The binder covers a largely helical surface of a TIGR00153 family protein from Gammaproteobacteria, where a row of acidic side chains runs beside exposed histidine, tyrosine and arginine residues near the C-terminus. The binder is a 63-residue miniprotein with two helices. All structures and outcomes here are computed, not measured.

Target sequence: MIGSDLLKVFASSPIKPLQQHMECVHDCAATLHDFIAAALQQDWDLAKIHLDQIIKLECAADDLKRDIRLHLPNSLFMPIARGDLLSLLTIQDKIAGKAKHISSLIWSRRMLIPKEIASDYAAFMNRSIDASEQAKQAIAKLDSLVSSGFRGKTVEVISSIIMALDNLERDTDKMHIAIRNLIHKIEKTLDPIDVIFLYKIIDWTAELADRAQHVGYRLESLLAQ

Starting binder and initial lead: MKRPLTPGEIAQLRLKRRIVARAIRRLRRKQRKDGGRGKTDPLTRRDLAEFLAMFRRIAAELA

Below, residues numbered up to 63 are the binder's, and all higher numbers are the target's.

Trial 1 makes Ala23→Val and Leu43→Glu. Ala23, in the first helix, grazes Tyr217 and Glu220, while Leu43, in the second, rests on His214. The predicted interface is worse than that of the current lead. Val23 sits against both its neighbours and Glu43 forms salt bridges with Lys94 and Arg211, but these apparently fail to offset lost packing on His214, Val155 and Leu223.

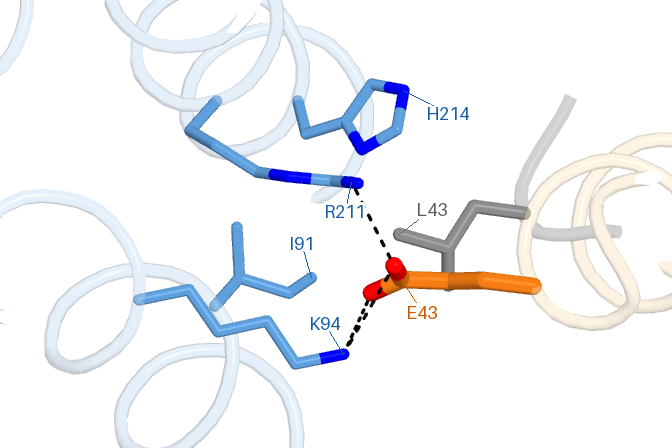
Leu43→Glu beside Lys94, Arg211 and His214, with the old side chain gray, the new one orange and target residues blue. Only one of the repeated predictions is pictured each time, with dashes for its possible hydrogen bonds; a bond that most other predictions lack is treated as absent in the text.

Trial 2 combines Arg37→Ser and Asp47→Tyr. Arg37 brushes His176; Asp47 hydrogen-bonds to His214 and pairs with Arg218. Predicted affinity is essentially unchanged, and the lead stays. Ser37 makes no lasting contact, while Tyr47 lies against His214, Tyr217 and Arg218, perhaps replacing polar bonds with packing of similar value.

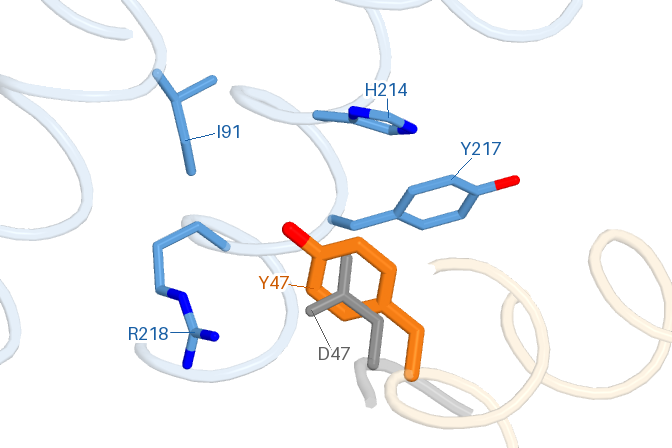
Asp47→Tyr beside target His214, Tyr217 and Arg218.

Trial 3 makes Leu43→Glu and Thr44→Asp, at two residues touching His214, the threonine through a hydrogen bond. Modelled affinity worsens. Glu43 reaches Lys94 and still contacts His214, but Asp44 has no steady partner. Both trials with Glu43 lose ground, suggesting that leucine suits this site better, though neither isolates it.

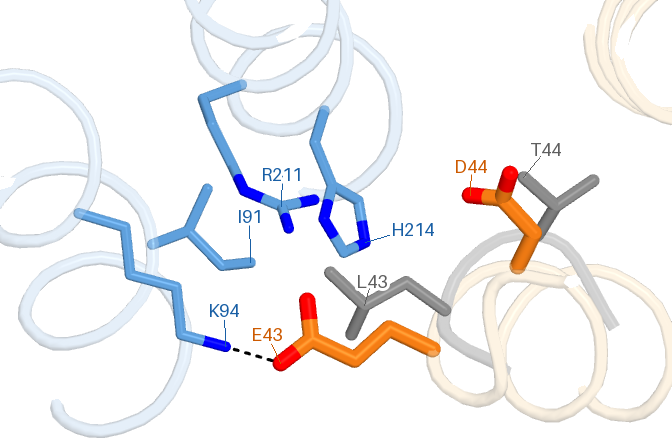
Leu43→Glu and Thr44→Asp near target Lys94, Arg211 and His214.

Trial 4 introduces Lys16→Glu, Arg29→Tyr and Ile58→Val. Lys16 lies against Ala224 and bonds to the Gln225 backbone, Arg29 pairs with Asp166 and Glu169, and Ile58 skims Ala224. The changes are predicted to make the binder far less potent. No reliable bound arrangement emerges, possibly because two positive charges are removed opposite the acidic row and the target's C-terminus.

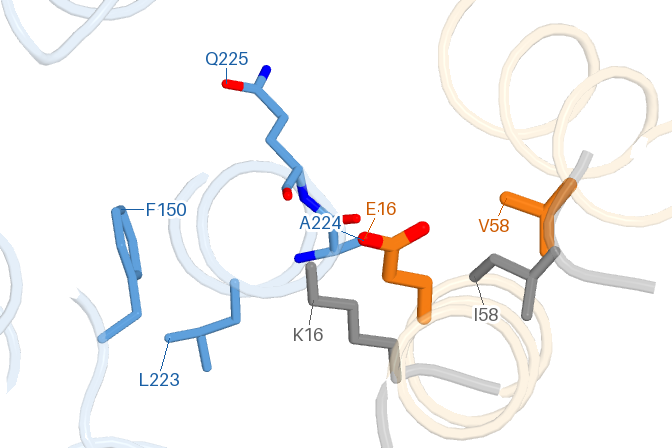
Lys16→Glu and Ile58→Val near target Leu223, Ala224 and Gln225.

Trial 5 makes Leu43→Val and Phe51→Leu, where Leu43 covers His214 and Phe51 spans Tyr217, Glu220 and Ser221. The complex is expected to be much less stable. The binder cannot be placed with confidence; the smaller side chains may leave too little nonpolar surface to seat the second helix.

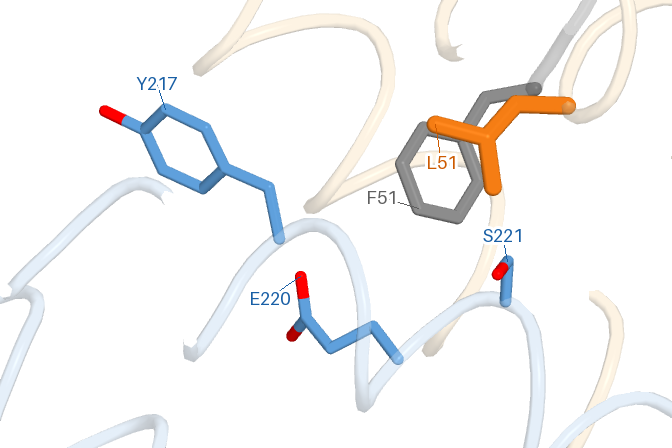
Phe51→Leu beside target Tyr217, Glu220 and Ser221.

Trial 6 pairs Leu27→Tyr with Lys33→Tyr. Leu27 touches Tyr217, and Lys33 forms a salt bridge with Asp173. Modelling suggests lower affinity than before. Tyr27 retains the Tyr217 contact, but Tyr33 only grazes His176, and Arg29 parts from Asp166. Lost charge pairing is a plausible cause.

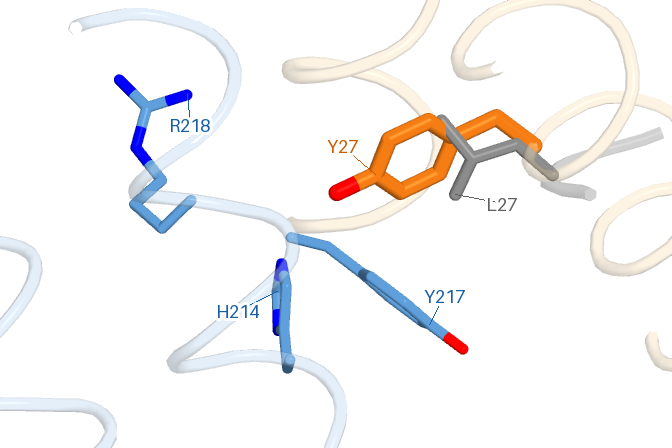
Leu27→Tyr near target His214, Tyr217 and Arg218.

Trial 7 makes Ile19→Asp, Arg37→His and Glu50→Asp. Ile19 nestles against Glu220 and Leu223, Arg37 brushes His176, and Glu50 pairs with Arg218. The computed interface is far worse than the current lead's. No dependable pose is found. Asp19 would put an acid beside Glu220 in place of nonpolar packing, and the shorter Asp50 may not reach Arg218.

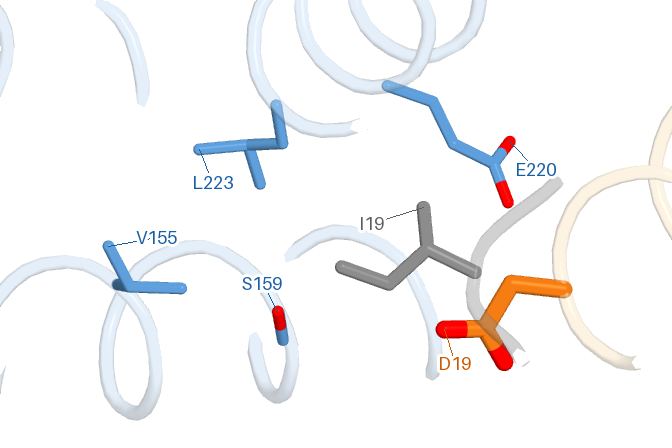
Ile19→Asp near target Val155, Glu220 and Leu223.

Trial 8 makes Lys16→Arg and Thr44→Ser. The lysine meets Ala224 and Gln225, and the threonine bonds to His214. The prediction is a loss of affinity. Arg16 bonds to the backbone of Ala224 instead of Gln225, Ser44 keeps the histidine bond, and Lys30 leaves His214. These modest shifts do not clearly explain the result.

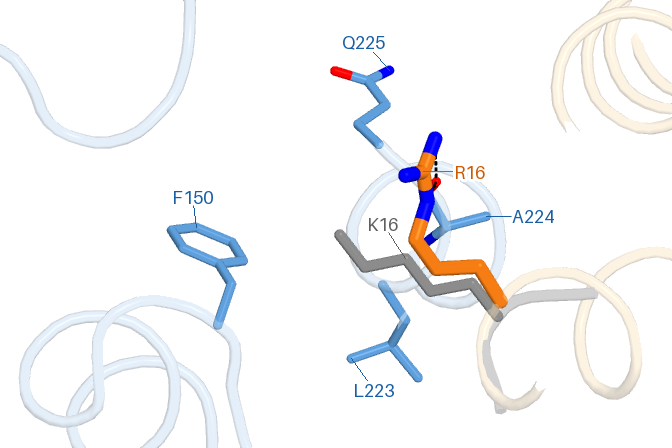
Lys16→Arg near target Phe150, Ala224 and Gln225.

Trial 9 combines Gln12→Ser and Glu50→Trp. Gln12 lightly touches the target loop around Arg151, and Glu50 pairs with Arg218. Computed affinity worsens sharply. The binding geometry becomes uncertain, perhaps because bulky, neutral tryptophan cannot replace the salt bridge, although Ser12 may contribute.

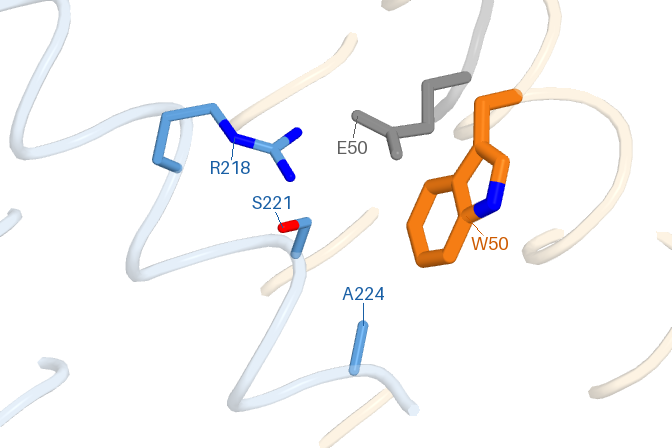
Glu50→Trp near target Arg218, Ser221 and Ala224.

Trial 10 makes Leu15→Gln and Lys33→Arg, where Leu15 rests on Val155 and Lys33 pairs with Asp173. The changes render the binder more potent in the prediction, and this design becomes the current lead. Gln15 hydrogen-bonds to Glu156, Arg33 bridges both Glu169 and Asp173, and Arg37 also engages Asp173. Arginine's broad charged group probably suits the clustered acids, but either change could be responsible.

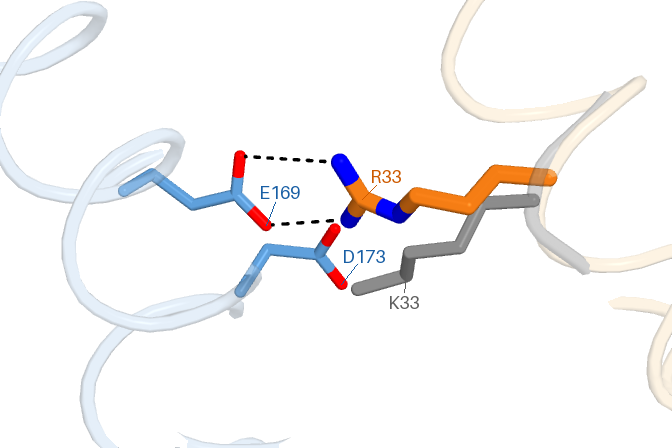
Lys33→Arg beside target Glu169 and Asp173.

Trial 11 makes Ile19→Val and Glu50→Leu. Ile19 lies against Glu220, while Glu50 bonds to Arg218 and Ser221. The modelled complex is much less stable. Val19 keeps its contact, whereas Leu50 merely skims Ser221. Loss of the Arg218 salt bridge is the likely reason, in keeping with the other trials that replace Glu50.

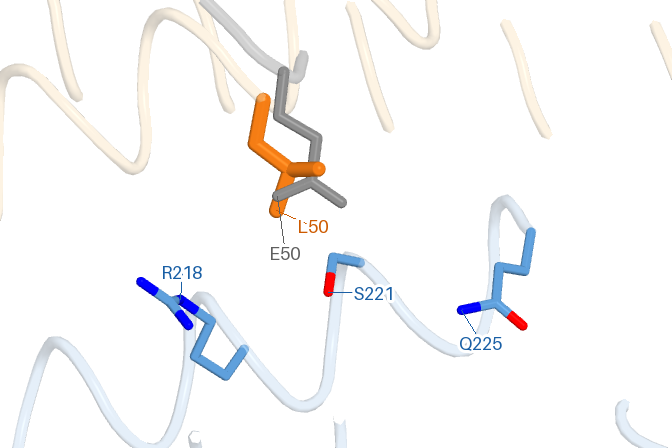
Glu50→Leu near target Arg218, Ser221 and Gln225.

Trial 12 introduces Val20→Ala and Asp47→Asn. Val20 grazes Ala224, and Asp47 bonds to His214 and Arg218. Modelling puts affinity higher than before, and both changes are carried forward. Ala20 remains peripheral, while Asn47 hydrogen-bonds to both of the aspartate's partners. As with tyrosine here, a negative charge seems dispensable, perhaps because Glu50 already pairs with Arg218.

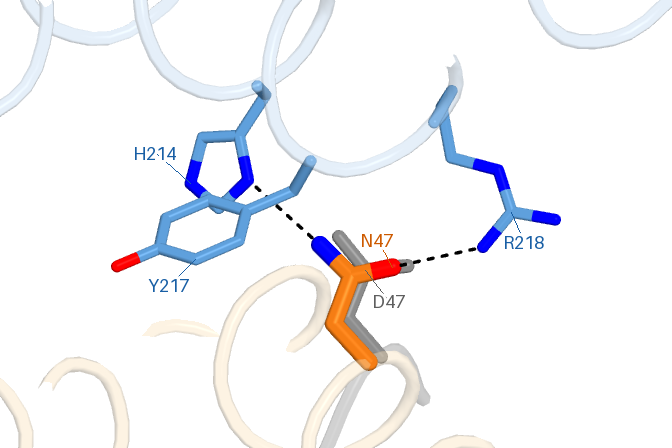
Asp47→Asn beside target His214, Tyr217 and Arg218.

Trial 13 makes Leu43→Val and Arg57→Tyr. Leu43 rests on His214, and Arg57 has no lasting target contact. The predicted interface is far worse than that of the current lead. Val43 still touches His214 and Tyr57 stays free, but Lys30 and Arg37 lose salt bridges to Asp210 and Asp173, respectively. Local contacts offer little explanation, though Val43 has now accompanied two large losses.

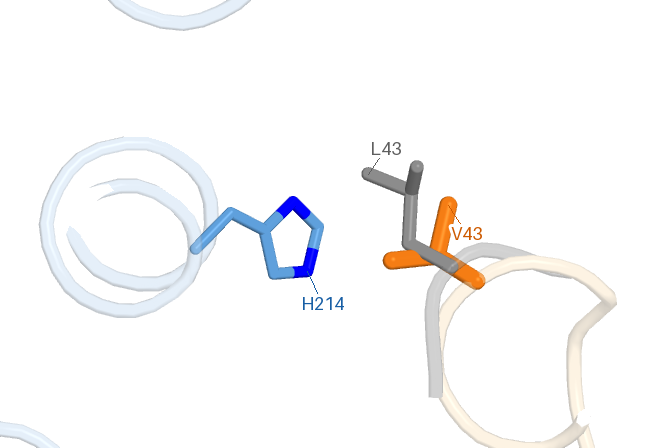
Leu43→Val beside target His214.

Trial 14 combines Arg26→Leu and Leu27→Phe. Both old residues touch Tyr217; Arg26 also lies along Met163 and bridges Asp166 and Glu220. A large loss of affinity is predicted. No trustworthy pose results. Leucine cannot link the two acids, which probably matters, and the larger Phe27 may crowd Tyr217.

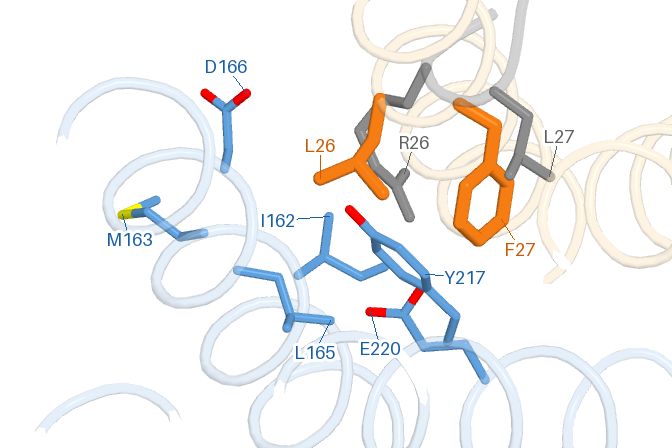
Arg26→Leu and Leu27→Phe near target Met163, Asp166, Tyr217 and Glu220.

Trial 15 makes Arg22→Asn, Thr44→Asp and Met54→Leu. In the current lead, Arg22 has no steady partner, Thr44 only brushes His214, and Met54 meets Ser221 and Ala224. Predicted affinity improves, and all three changes are kept. Asn22 stays free, Asp44 hydrogen-bonds to His214, and Leu54 settles against Ala224 and Gln225. These contacts may outweigh the salt bridges that Lys30 loses, but Asp44 also featured in the loss in trial 3, so any benefit from it may depend on its neighbours.

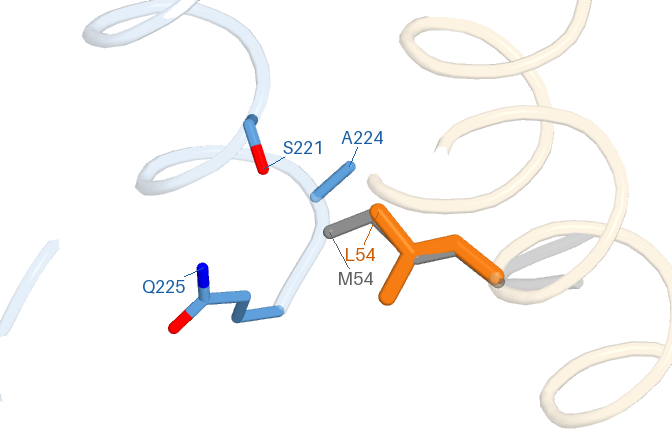
Met54→Leu beside target Ser221, Ala224 and Gln225.

Trial 16 makes Asp41→Gln and Phe51→Gln. Asp41, in the binder's loop, bonds to His214 close to the like-charged Asp210, and Phe51 covers Tyr217, Glu220 and Ser221. The complex is predicted to be far less stable. Both glutamines make only glancing contacts, so lost aromatic packing probably outweighs any relief of charge repulsion.

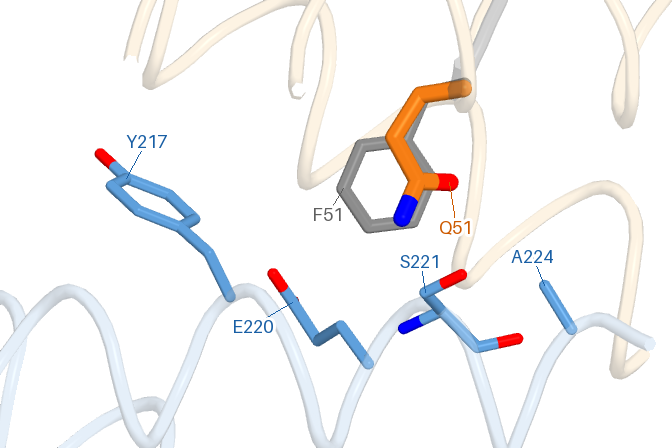
Phe51→Gln near target Tyr217, Glu220, Ser221 and Ala224.

The best design is that of trial 15, predicted to bind far better than the start. It carries Leu15→Gln, Val20→Ala, Arg22→Asn, Lys33→Arg, Thr44→Asp, Asp47→Asn and Met54→Leu.

Final sequence: MKRPLTPGEIAQLRQKRRIAANAIRRLRRKQRRDGGRGKTDPLDRRNLAEFLALFRRIAAELA

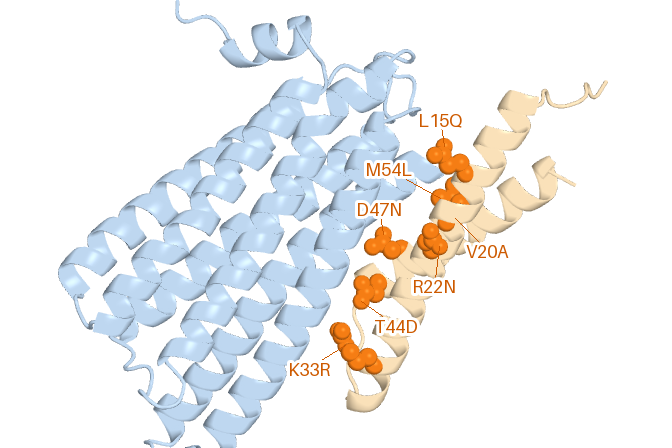
The final complex, with the target pale blue, the binder pale orange and side chains that differ from the start as orange spheres.

The predictions favor a first helix that offers long, positive side chains to the target's acids: Arg26 to Asp166 and Glu220, Arg29 to Asp166, and Arg33 to Glu169 and Asp173, supported by Arg37. On the same helix, nonpolar Ile19 and Leu27 meet Leu223 and Tyr217, respectively, and Lys16 holds the C-terminus. On the second helix they favor leucine at 43 against His214, an aromatic ring at 51 over Tyr217, and glutamate at 50 for Arg218. Hydrogen-bonding groups at 44 and 47 and leucine at 54 complete this face.

Since every trial alters several residues, these single-position preferences are inferences. With that caution, the predictions argue against removing the positive charge at 16, 26, 29 or 33, placing acids at 19 or 43, shrinking Leu43 or Phe51, and replacing Glu50.